Substitutions in a nanobody against ribonuclease VapC

Target, bacterial ribonuclease VapC: MTPERVVLDTNIVIDLLKKVPAVVERFLALMEAQTRFLICPLVVAEVYAGAFKREYKDIEALFDLCQRIDMDSDTGRIAGLYANQYGKAYQGISLEDYVLAATARTQRCPLWTHNRKHYPMDDIALLLA

Starting nanobody (VHH): QVQLVETGGGLVQPGGSLRLSCTASGFTFSDYLMRWVRQAPGKGLEWLSGIALGELLKTYADSVKGRFTISRDNAKNTLYLQMNSLQPDDTAVYFCAALGVRKGDPNSPSGRNTYWGQGTQVTVSS

Structure prediction before any mutation:
């Protein structure tokens, strides 16, 4: 079943820009199904932090396909509560990961990532690469 | 009026090559996911390849990976399929298709309209 909406993790955006075949194939299938892709400011920041100037045109073309969403304080609160709940048991999870999980929860849609081990919470759905 | 026209089909020997073209009119070509599909005699439609966001994103069915190359020229409103190492199993009518892509801006017009060309025959035979 293809989702109506999906939040993109940074690693998925980077794989698209690097043209990783499995990720490209799935992205095009989701486009055909008319899935709406969501990106939050954190993902935008992380992509540009690692980008070369020659990549900016491709990055903006991909982001223009996506719905850019804002992070509100409620999403921040949920991210903090996840960090509090899971931080001791799962040492490899960053605050950035918790923000993405909270974004998926707030948007009520799956998070597309290939990093399942960073998302132990059971109140969000994952779309795995 | 929307139109997709495939050209470049014909008869070719096994191991040969053909280049198909699909020329589009009546819509904003650059906004569309483009794809190639074929129908062999007595069989259903087989998806072959897709291309989106200019040439940034390309994908291929396993059956044609490494032999077929999809490309597009948005300035000429033309989609291409380079077909190499053709075998008799590649004999089919080849169609191009255009699918409107949902843009991120919810106010932008986008639709689920799919447009199809008339098809071009490719025959691979000794």
């Amino acid at each position: 079943m293809t989702p109506e909406r999906v939040v993109l993790d940074t690693n998925i955006v980077i794989d698209l820009l690097k043209k990783v075949p499995a990720v490209v194939e799935r992205f095009l299938a989701l486009m055909e199904a008319q899935t709406r892709f969501l990106i939050c400011p954190l993902v935008v920041a992380e992509v540009y932090a690692g980008a070369f100037k020659r990549e900016y045109k491709d990055i903006e073309a991909l982001f223009d396909l996506c719905q850019r969403i804002d992070m509100d304080s409620d999403t921040g609160r949920i991210a903090g509560l996840y960090a509090n709940q899971y931080g001791k048991a799962y040492q490899g999870i960053s605050l950035e990961d918790y923000v993405l999980a909270a974004t998926a929860r707030t948007q009520r849609c799956p998070l597309w990532t290939h990093n399942r081990k960073h998302y132990p919470m059971d109140d969000i759905a994952l779309l795995l690469a | 009026q929307v139109q997709l026209v495939e050209t470049g089909g014909g008869l070719v020997q096994p191991g040969g090559s053909l280049r198909l073209s699909c020329t589009a009119s009546g819509f904003t070509f650059s906004d569309y996911l483009m794809r190639w599909v074929r129908q062999a005699p007595g069989k259903g439609l087989e998806w072959l390849s897709g291309i989106a966001l200019g040439e940034l994103l390309k994908t291929y069915a396993d059956s044609v990976k490494g032999r077929f190359t999809i490309s597009r020229d948005n300035a000429k409103n033309t989609l291409y399929l380079q077909m190499n190492s053709l075998q008799p199993d590649d004999t089919a009518v080849y169609f191009c298709a255009a699918l409107g892509v949902r843009k991120g801006d919810p106010n932008s017009p986008s639709g689920r309209n799919t447009y199809w060309g008339q098809g071009t025959q490719v025959t691979v035979s000794s």

The site is mostly helical. Target V24, F27, L28, M31, L62 and L65 form a hydrophobic patch, flanked by polar E32, Q34 and R36. The starting binder lays CDR2 across the patch, pairs R35 of CDR1 with target E32, and runs CDR3 past target Q34 and R36. Numbering is sequential along each chain, not by an antibody scheme. All structures and binding outcomes here are computed predictions, not measurements. Each step modifies the parent sequence, meaning the best binder so far.

Step 1. G111A adds a methyl group to a CDR3 glycine that only grazes target Q34. Computed binding goes up, and the substitution is kept. A111 makes no stable contact with the target, so contacts do not explain the gain. Alanine may help by limiting the loop's flexibility.

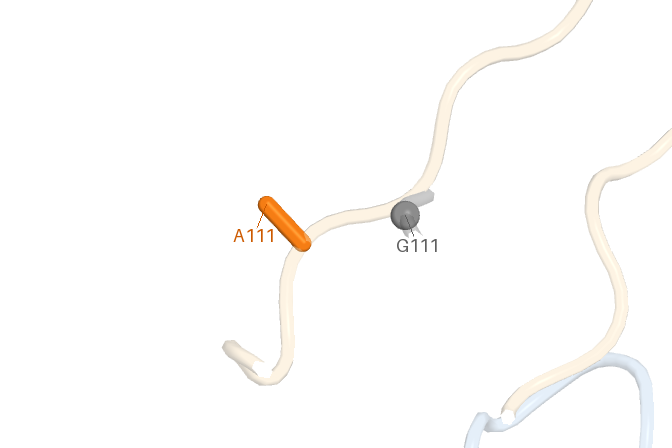
G111A, with no target residue near enough to draw; close-ups show the old side chain in gray, the new one in orange and target residues in blue. Each close-up shows one of several predicted models, with close polar atoms joined by dashes; the text goes by what most predictions agree on, which may be fewer bonds.

Step 2. L33S/G50Q/G100S/P106R spans all three CDRs. In the parent sequence, L33 rests on target L28 and G50 brushes it, the G100 backbone hydrogen-bonds to target Q34, and P106 skims target R36. The predicted effect is strongly negative, and the set is dropped. No reliable pose emerges. Lost hydrophobic contact or an arginine placed near target R36 could contribute, but the four effects cannot be separated.

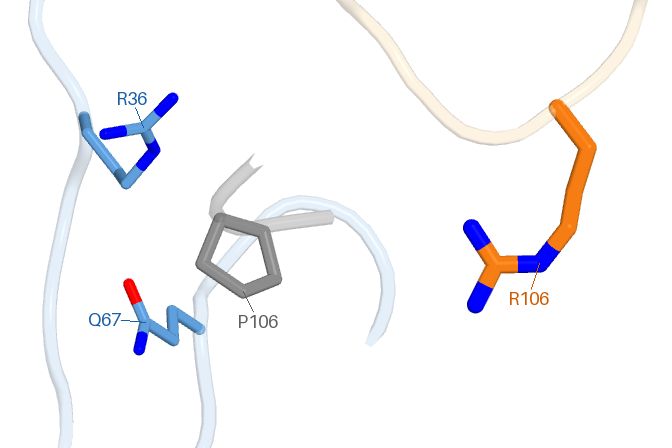
P106R overlaid on the parent's pose, with target R36 and Q67.

Step 3. K103Y/G104M/P106T/R112H is confined to CDR3. Binder K103 lightly touches target L65, G104 skims target D64 through Q67, P106 grazes target R36, and R112 lies against target Q34. The variant underperforms badly in silico, so the parent sequence stands. The binder cannot be placed with confidence, and no single substitution can be blamed.

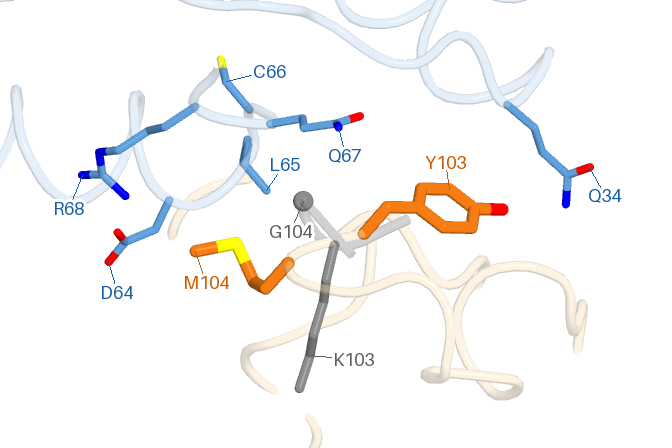
K103Y and G104M, with target Q34 and D64 through R68.

Step 4. G104S changes only the glycine that skims target D64 through Q67. Computed binding goes down sharply, and glycine stays. Again there is no dependable pose. In this parent sequence, CDR3 may rely on a backbone turn or close approach that glycine makes easier.

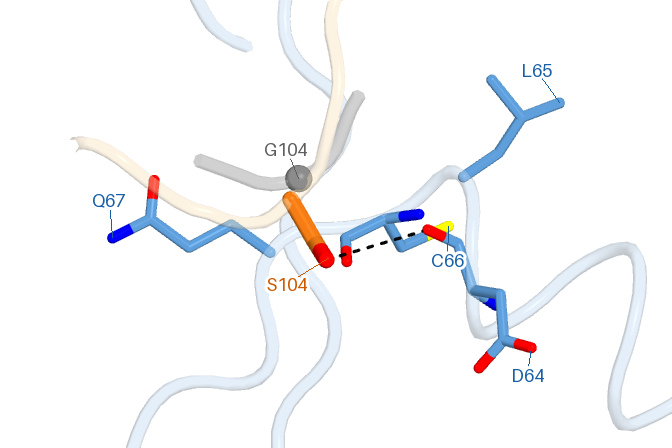
G104S beside target D64, L65, C66 and Q67.

Step 5. G54N puts an amide side chain at a CDR2 position with no lasting target contact. The substitution is computed to be favorable and joins the parent sequence. N54 hydrogen-bonds to the backbone of target A61 and leans on target L65, plausibly anchoring the loop at the edge of the patch. Its neighbors shift too: binder A52 trades target M31 for L65, and binder L56 gains target K19 and A61. Binder L53 and V101 lose their contacts with target L62 and L65, respectively.

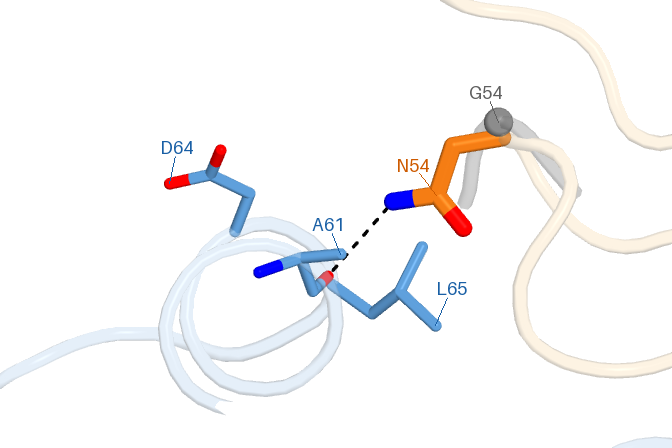
G54N in the new pose, with target A61, D64 and L65.

Step 6. N54L swaps that asparagine, with its bond to target A61 and its contact with target L65, for a nonpolar residue of similar size. The variant is far inferior by the score, and N54 is retained. The complex has no trustworthy pose. Leucine has no side-chain hydrogen-bond donor, which suggests that the amide matters here more than bulk does.

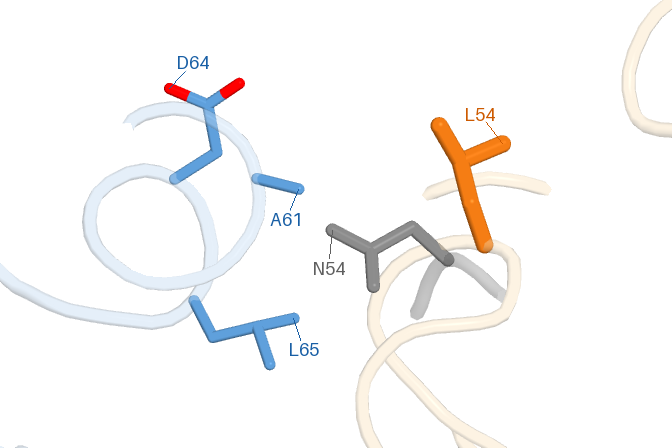
N54L overlaid on the parent's pose, with target A61, D64 and L65.

Step 7. R102P replaces a CDR3 arginine that hydrogen-bonds through its backbone to target Q34 and lies against the equally positive target R36. The predicted effect is positive, and proline is carried forward. P102 sits against both target residues, and binder T59 gains contact with target V24. Relief of charge repulsion, perhaps along with a stiffer loop, seems to outweigh the lost hydrogen bond.

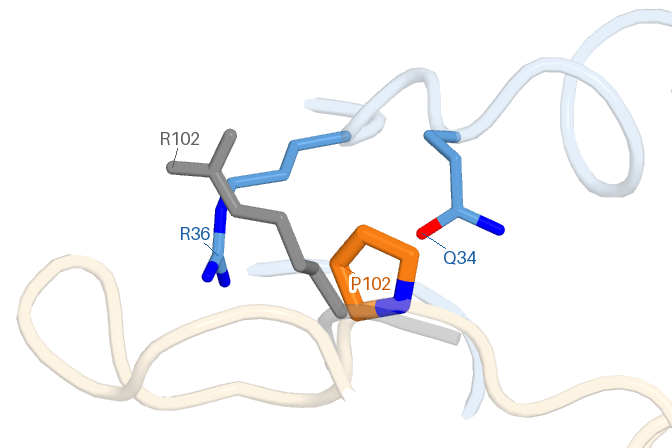
R102P beside target Q34 and R36.

Step 8. L57G removes a CDR2 side chain nestled among target K19, V24, F27, L28 and L65. Computed binding goes down steeply, and leucine remains. The variant has no reliable placement. L57 reaches helices on both sides of the hydrophobic patch, so removing it probably leaves a cavity at the center of the interface.

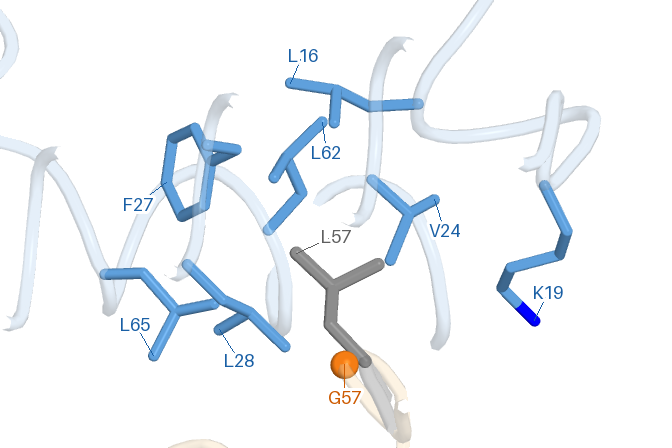
L57G overlaid on the parent's pose, with target L16, K19, V24, F27, L28, L62 and L65.

Step 9. A52V enlarges a CDR2 alanine that rests on target L65. It is computed to be highly unfavorable and is not kept. V52 touches target L28 as well as L65, and binder R35, L53 and V101 gain packing against target E32, A61 and L65, respectively. However, binder N54 loses both its hydrogen bond to target A61 and its contact with target L65, while binder L56 also leaves target A61. The branched side chain appears to push the loop off its anchor, a cost that the extra packing does not repay.

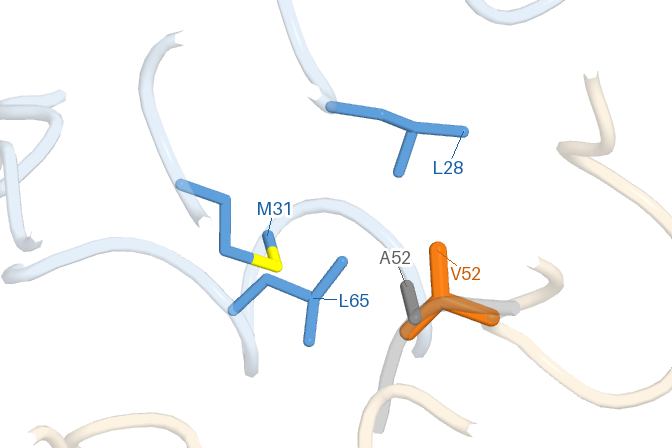
A52V with target L28, M31 and L65.

Step 10. A52W puts an indole ring in place of the same alanine on target L65. This variant underperforms in silico by a wide margin, leaving A52 in place. No credible pose is available to inspect. Together with the valine result, this suggests that the position has room for only a small side chain.

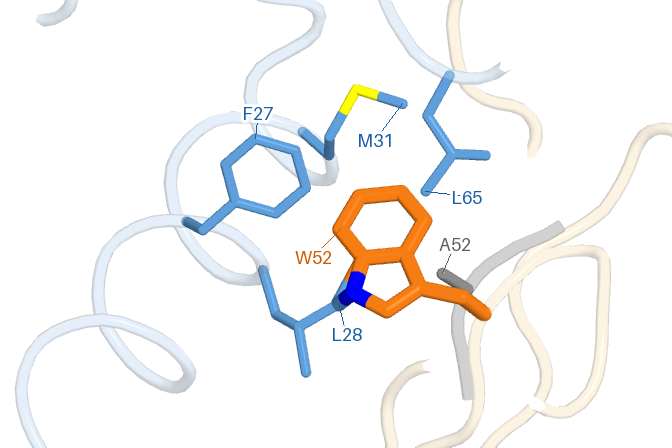
A52W with target F27, L28, M31 and L65.

Step 11. T114D introduces a negative charge at a CDR3 position that does not steadily touch the target. The variant is superior by the score and becomes the parent sequence. D114 makes no persistent contact either, so the interface offers no explanation. An effect on loop shape or overall charge is possible.

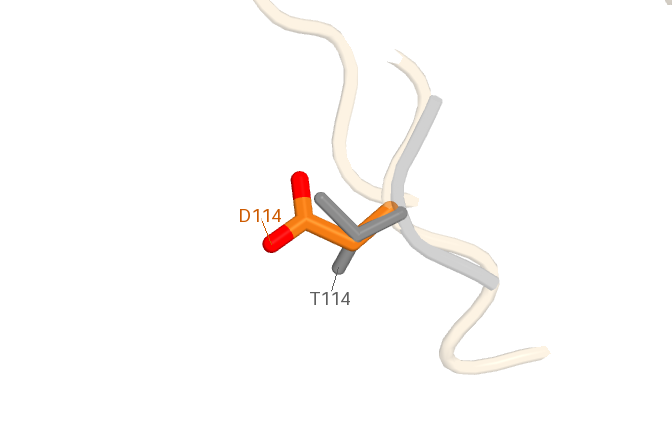
T114D, with no target residue close enough to draw.

Step 12. L33I exchanges a CDR1 leucine, now lying against target M31 and E32, for its isomer. The predicted effect is large and negative, and leucine is kept. I33 touches the same two residues, and the backbone of binder A111 gains a hydrogen bond to target Q34, but binder L57 loses target L28. Branching closer to the backbone may shift the binder enough to loosen its hydrophobic packing.

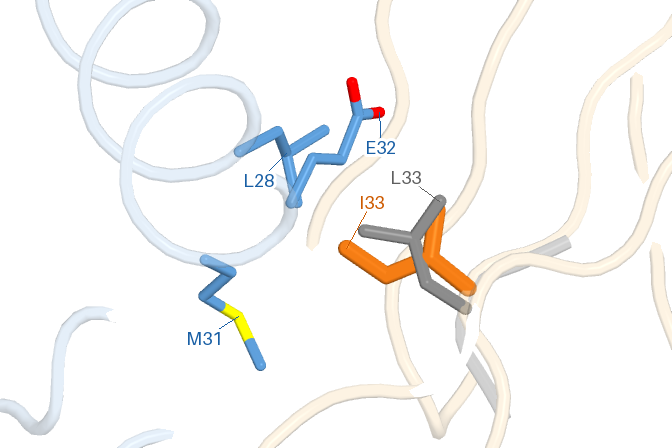
L33I with target L28, M31 and E32.

Step 13. L33I/L99Y/V101Y/R112E combines that substitution with three in CDR3. In the parent sequence, L33 touches target M31 and E32, while L99, V101 and R112 meet target E32, M31 and Q34, respectively. Computed binding goes far down, and the set is discarded. None of the four new residues holds a stable contact, and binder P102 loses target Q34. This side of the interface seems to disengage. Since L33I is costly alone, the share of the other three is unknown.

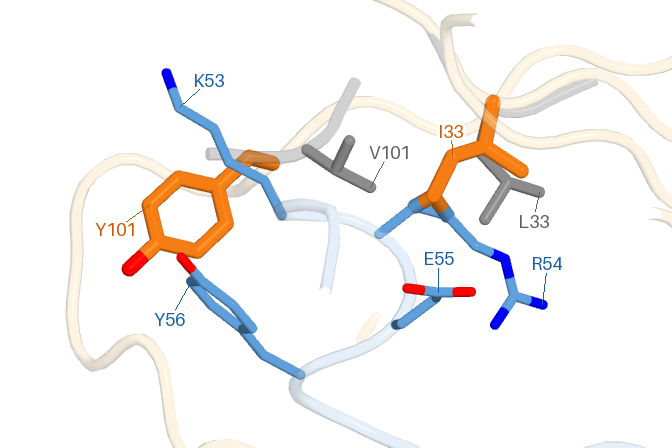
V101Y and L33I in the new pose, with target K53, R54, E55 and Y56.

Step 14. K58T/L99K/P106K/R112G alters CDR2 and CDR3. Binder K58 grazes target V24 and L28, while binder L99, P106 and R112 rest on target E32, Q67 and Q34, respectively. The variant outperforms the parent sequence in silico, and all four substitutions are adopted. T58 stays marginal, and K99 keeps the contact with target E32, now offering an opposite charge. The backbones of K106 and G112 hydrogen-bond to target R36 and Q34, respectively. Elsewhere, binder R35 regains its salt bridge to target E32, and the backbones of binder L56 and G104 bond to target K19 and R36. CDR3 appears to settle into a better polar fit, though no one substitution can take the credit.

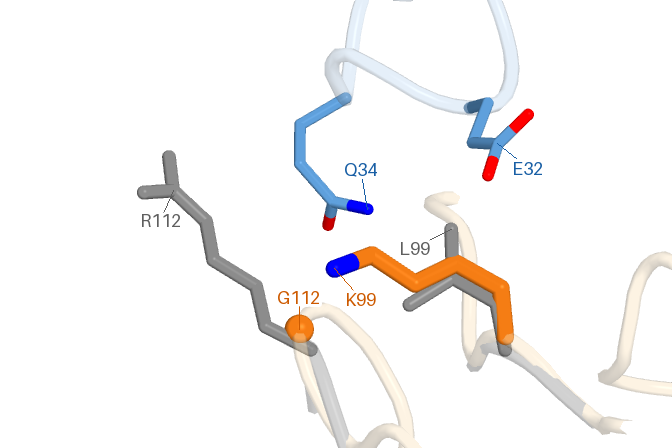
L99K and R112G with target E32 and Q34.

Step 15. S108M replaces a CDR3 serine that hydrogen-bonds to target R36. Computed binding is essentially unchanged, and serine stays. M108 only brushes target R36. The serine's bond looks dispensable, perhaps because the loop backbone also engages that arginine.

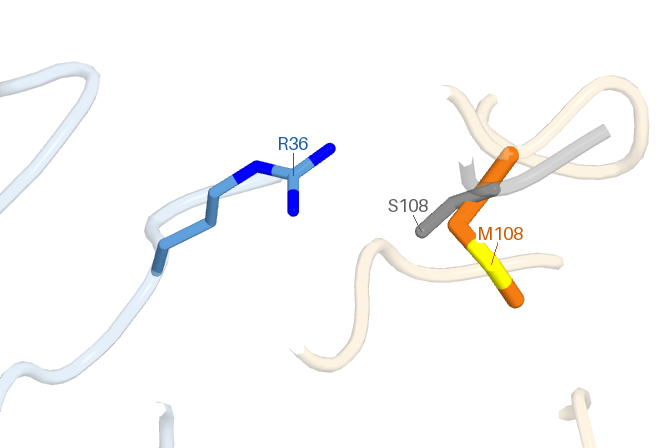
S108M beside target R36.

Step 16. G104Y places an aromatic ring on the CDR3 glycine whose backbone now bonds to target R36. The predicted effect is about neutral, so the parent sequence is unchanged. Y104 lightly touches target R36 and Q67. Binder K106 loses its backbone bond to target R36, while binder K103 gains a hydrogen bond to the backbone of target D64, which may compensate. The contrast with G104S suggests that tolerance here depends on the surrounding loop, which has changed since step 4.

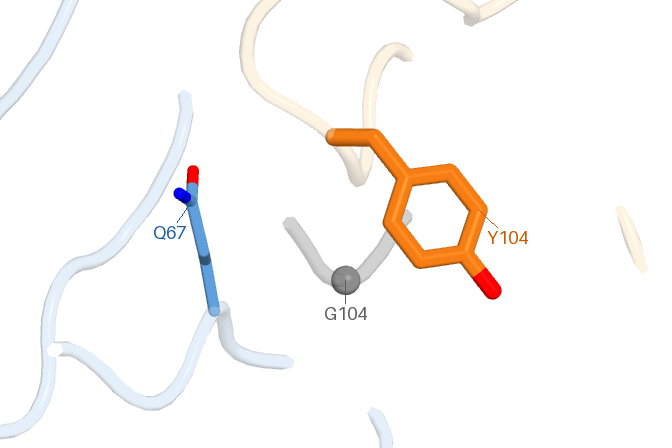
G104Y in the new pose, with target Q67.

The best design carries G54N/K58T/L99K/R102P/P106K/G111A/R112G/T114D. It is far superior to the starting nanobody by the score, and its interface is predicted with confidence.

Final sequence: QVQLVETGGGLVQPGGSLRLSCTASGFTFSDYLMRWVRQAPGKGLEWLSGIALNELLTTYADSVKGRFTISRDNAKNTLYLQMNSLQPDDTAVYFCAAKGVPKGDKNSPSAGNDYWGQGTQVTVSS

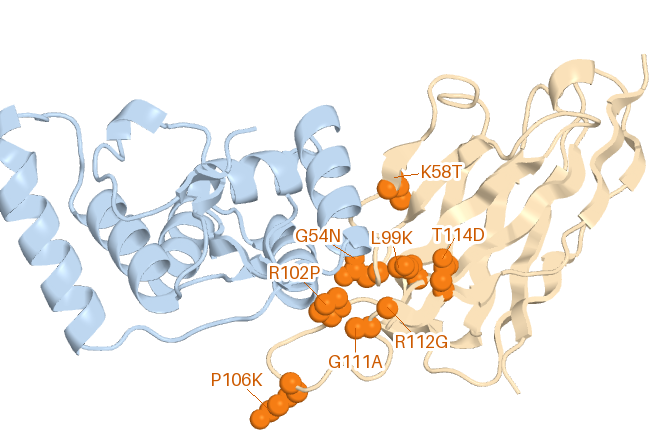
The final complex, with the target in pale blue, the binder in pale orange and side chains that differ from the start as orange spheres.

On the hydrophobic patch, the predictions favor a closely fitted CDR2. Binder L57 supplies the central nonpolar side chain, supported by L53, L56 and T59. Binder position 52 does best small, and position 54 does best with an amide that reaches the backbone of target A61. Binder L33 and V101 cover target M31, with leucine strongly preferred to isoleucine at 33.

Along the polar rim, the favored design sets binder R35 and K99 against target E32, puts uncharged P102 beside target R36, and offers CDR3 backbone hydrogen bonds to target Q34 and R36. The evidence for K99, K106 and G112 applies only to the set in which they arrive, and A111 and T114 give way to nothing in the contacts that would explain the benefit of G111A and T114D. In the binder, the predictions argue against stripping the side chain from 57, enlarging 52, making 54 hydrophobic or keeping arginine at 102. They also discourage added packing that displaces an anchoring hydrogen bond.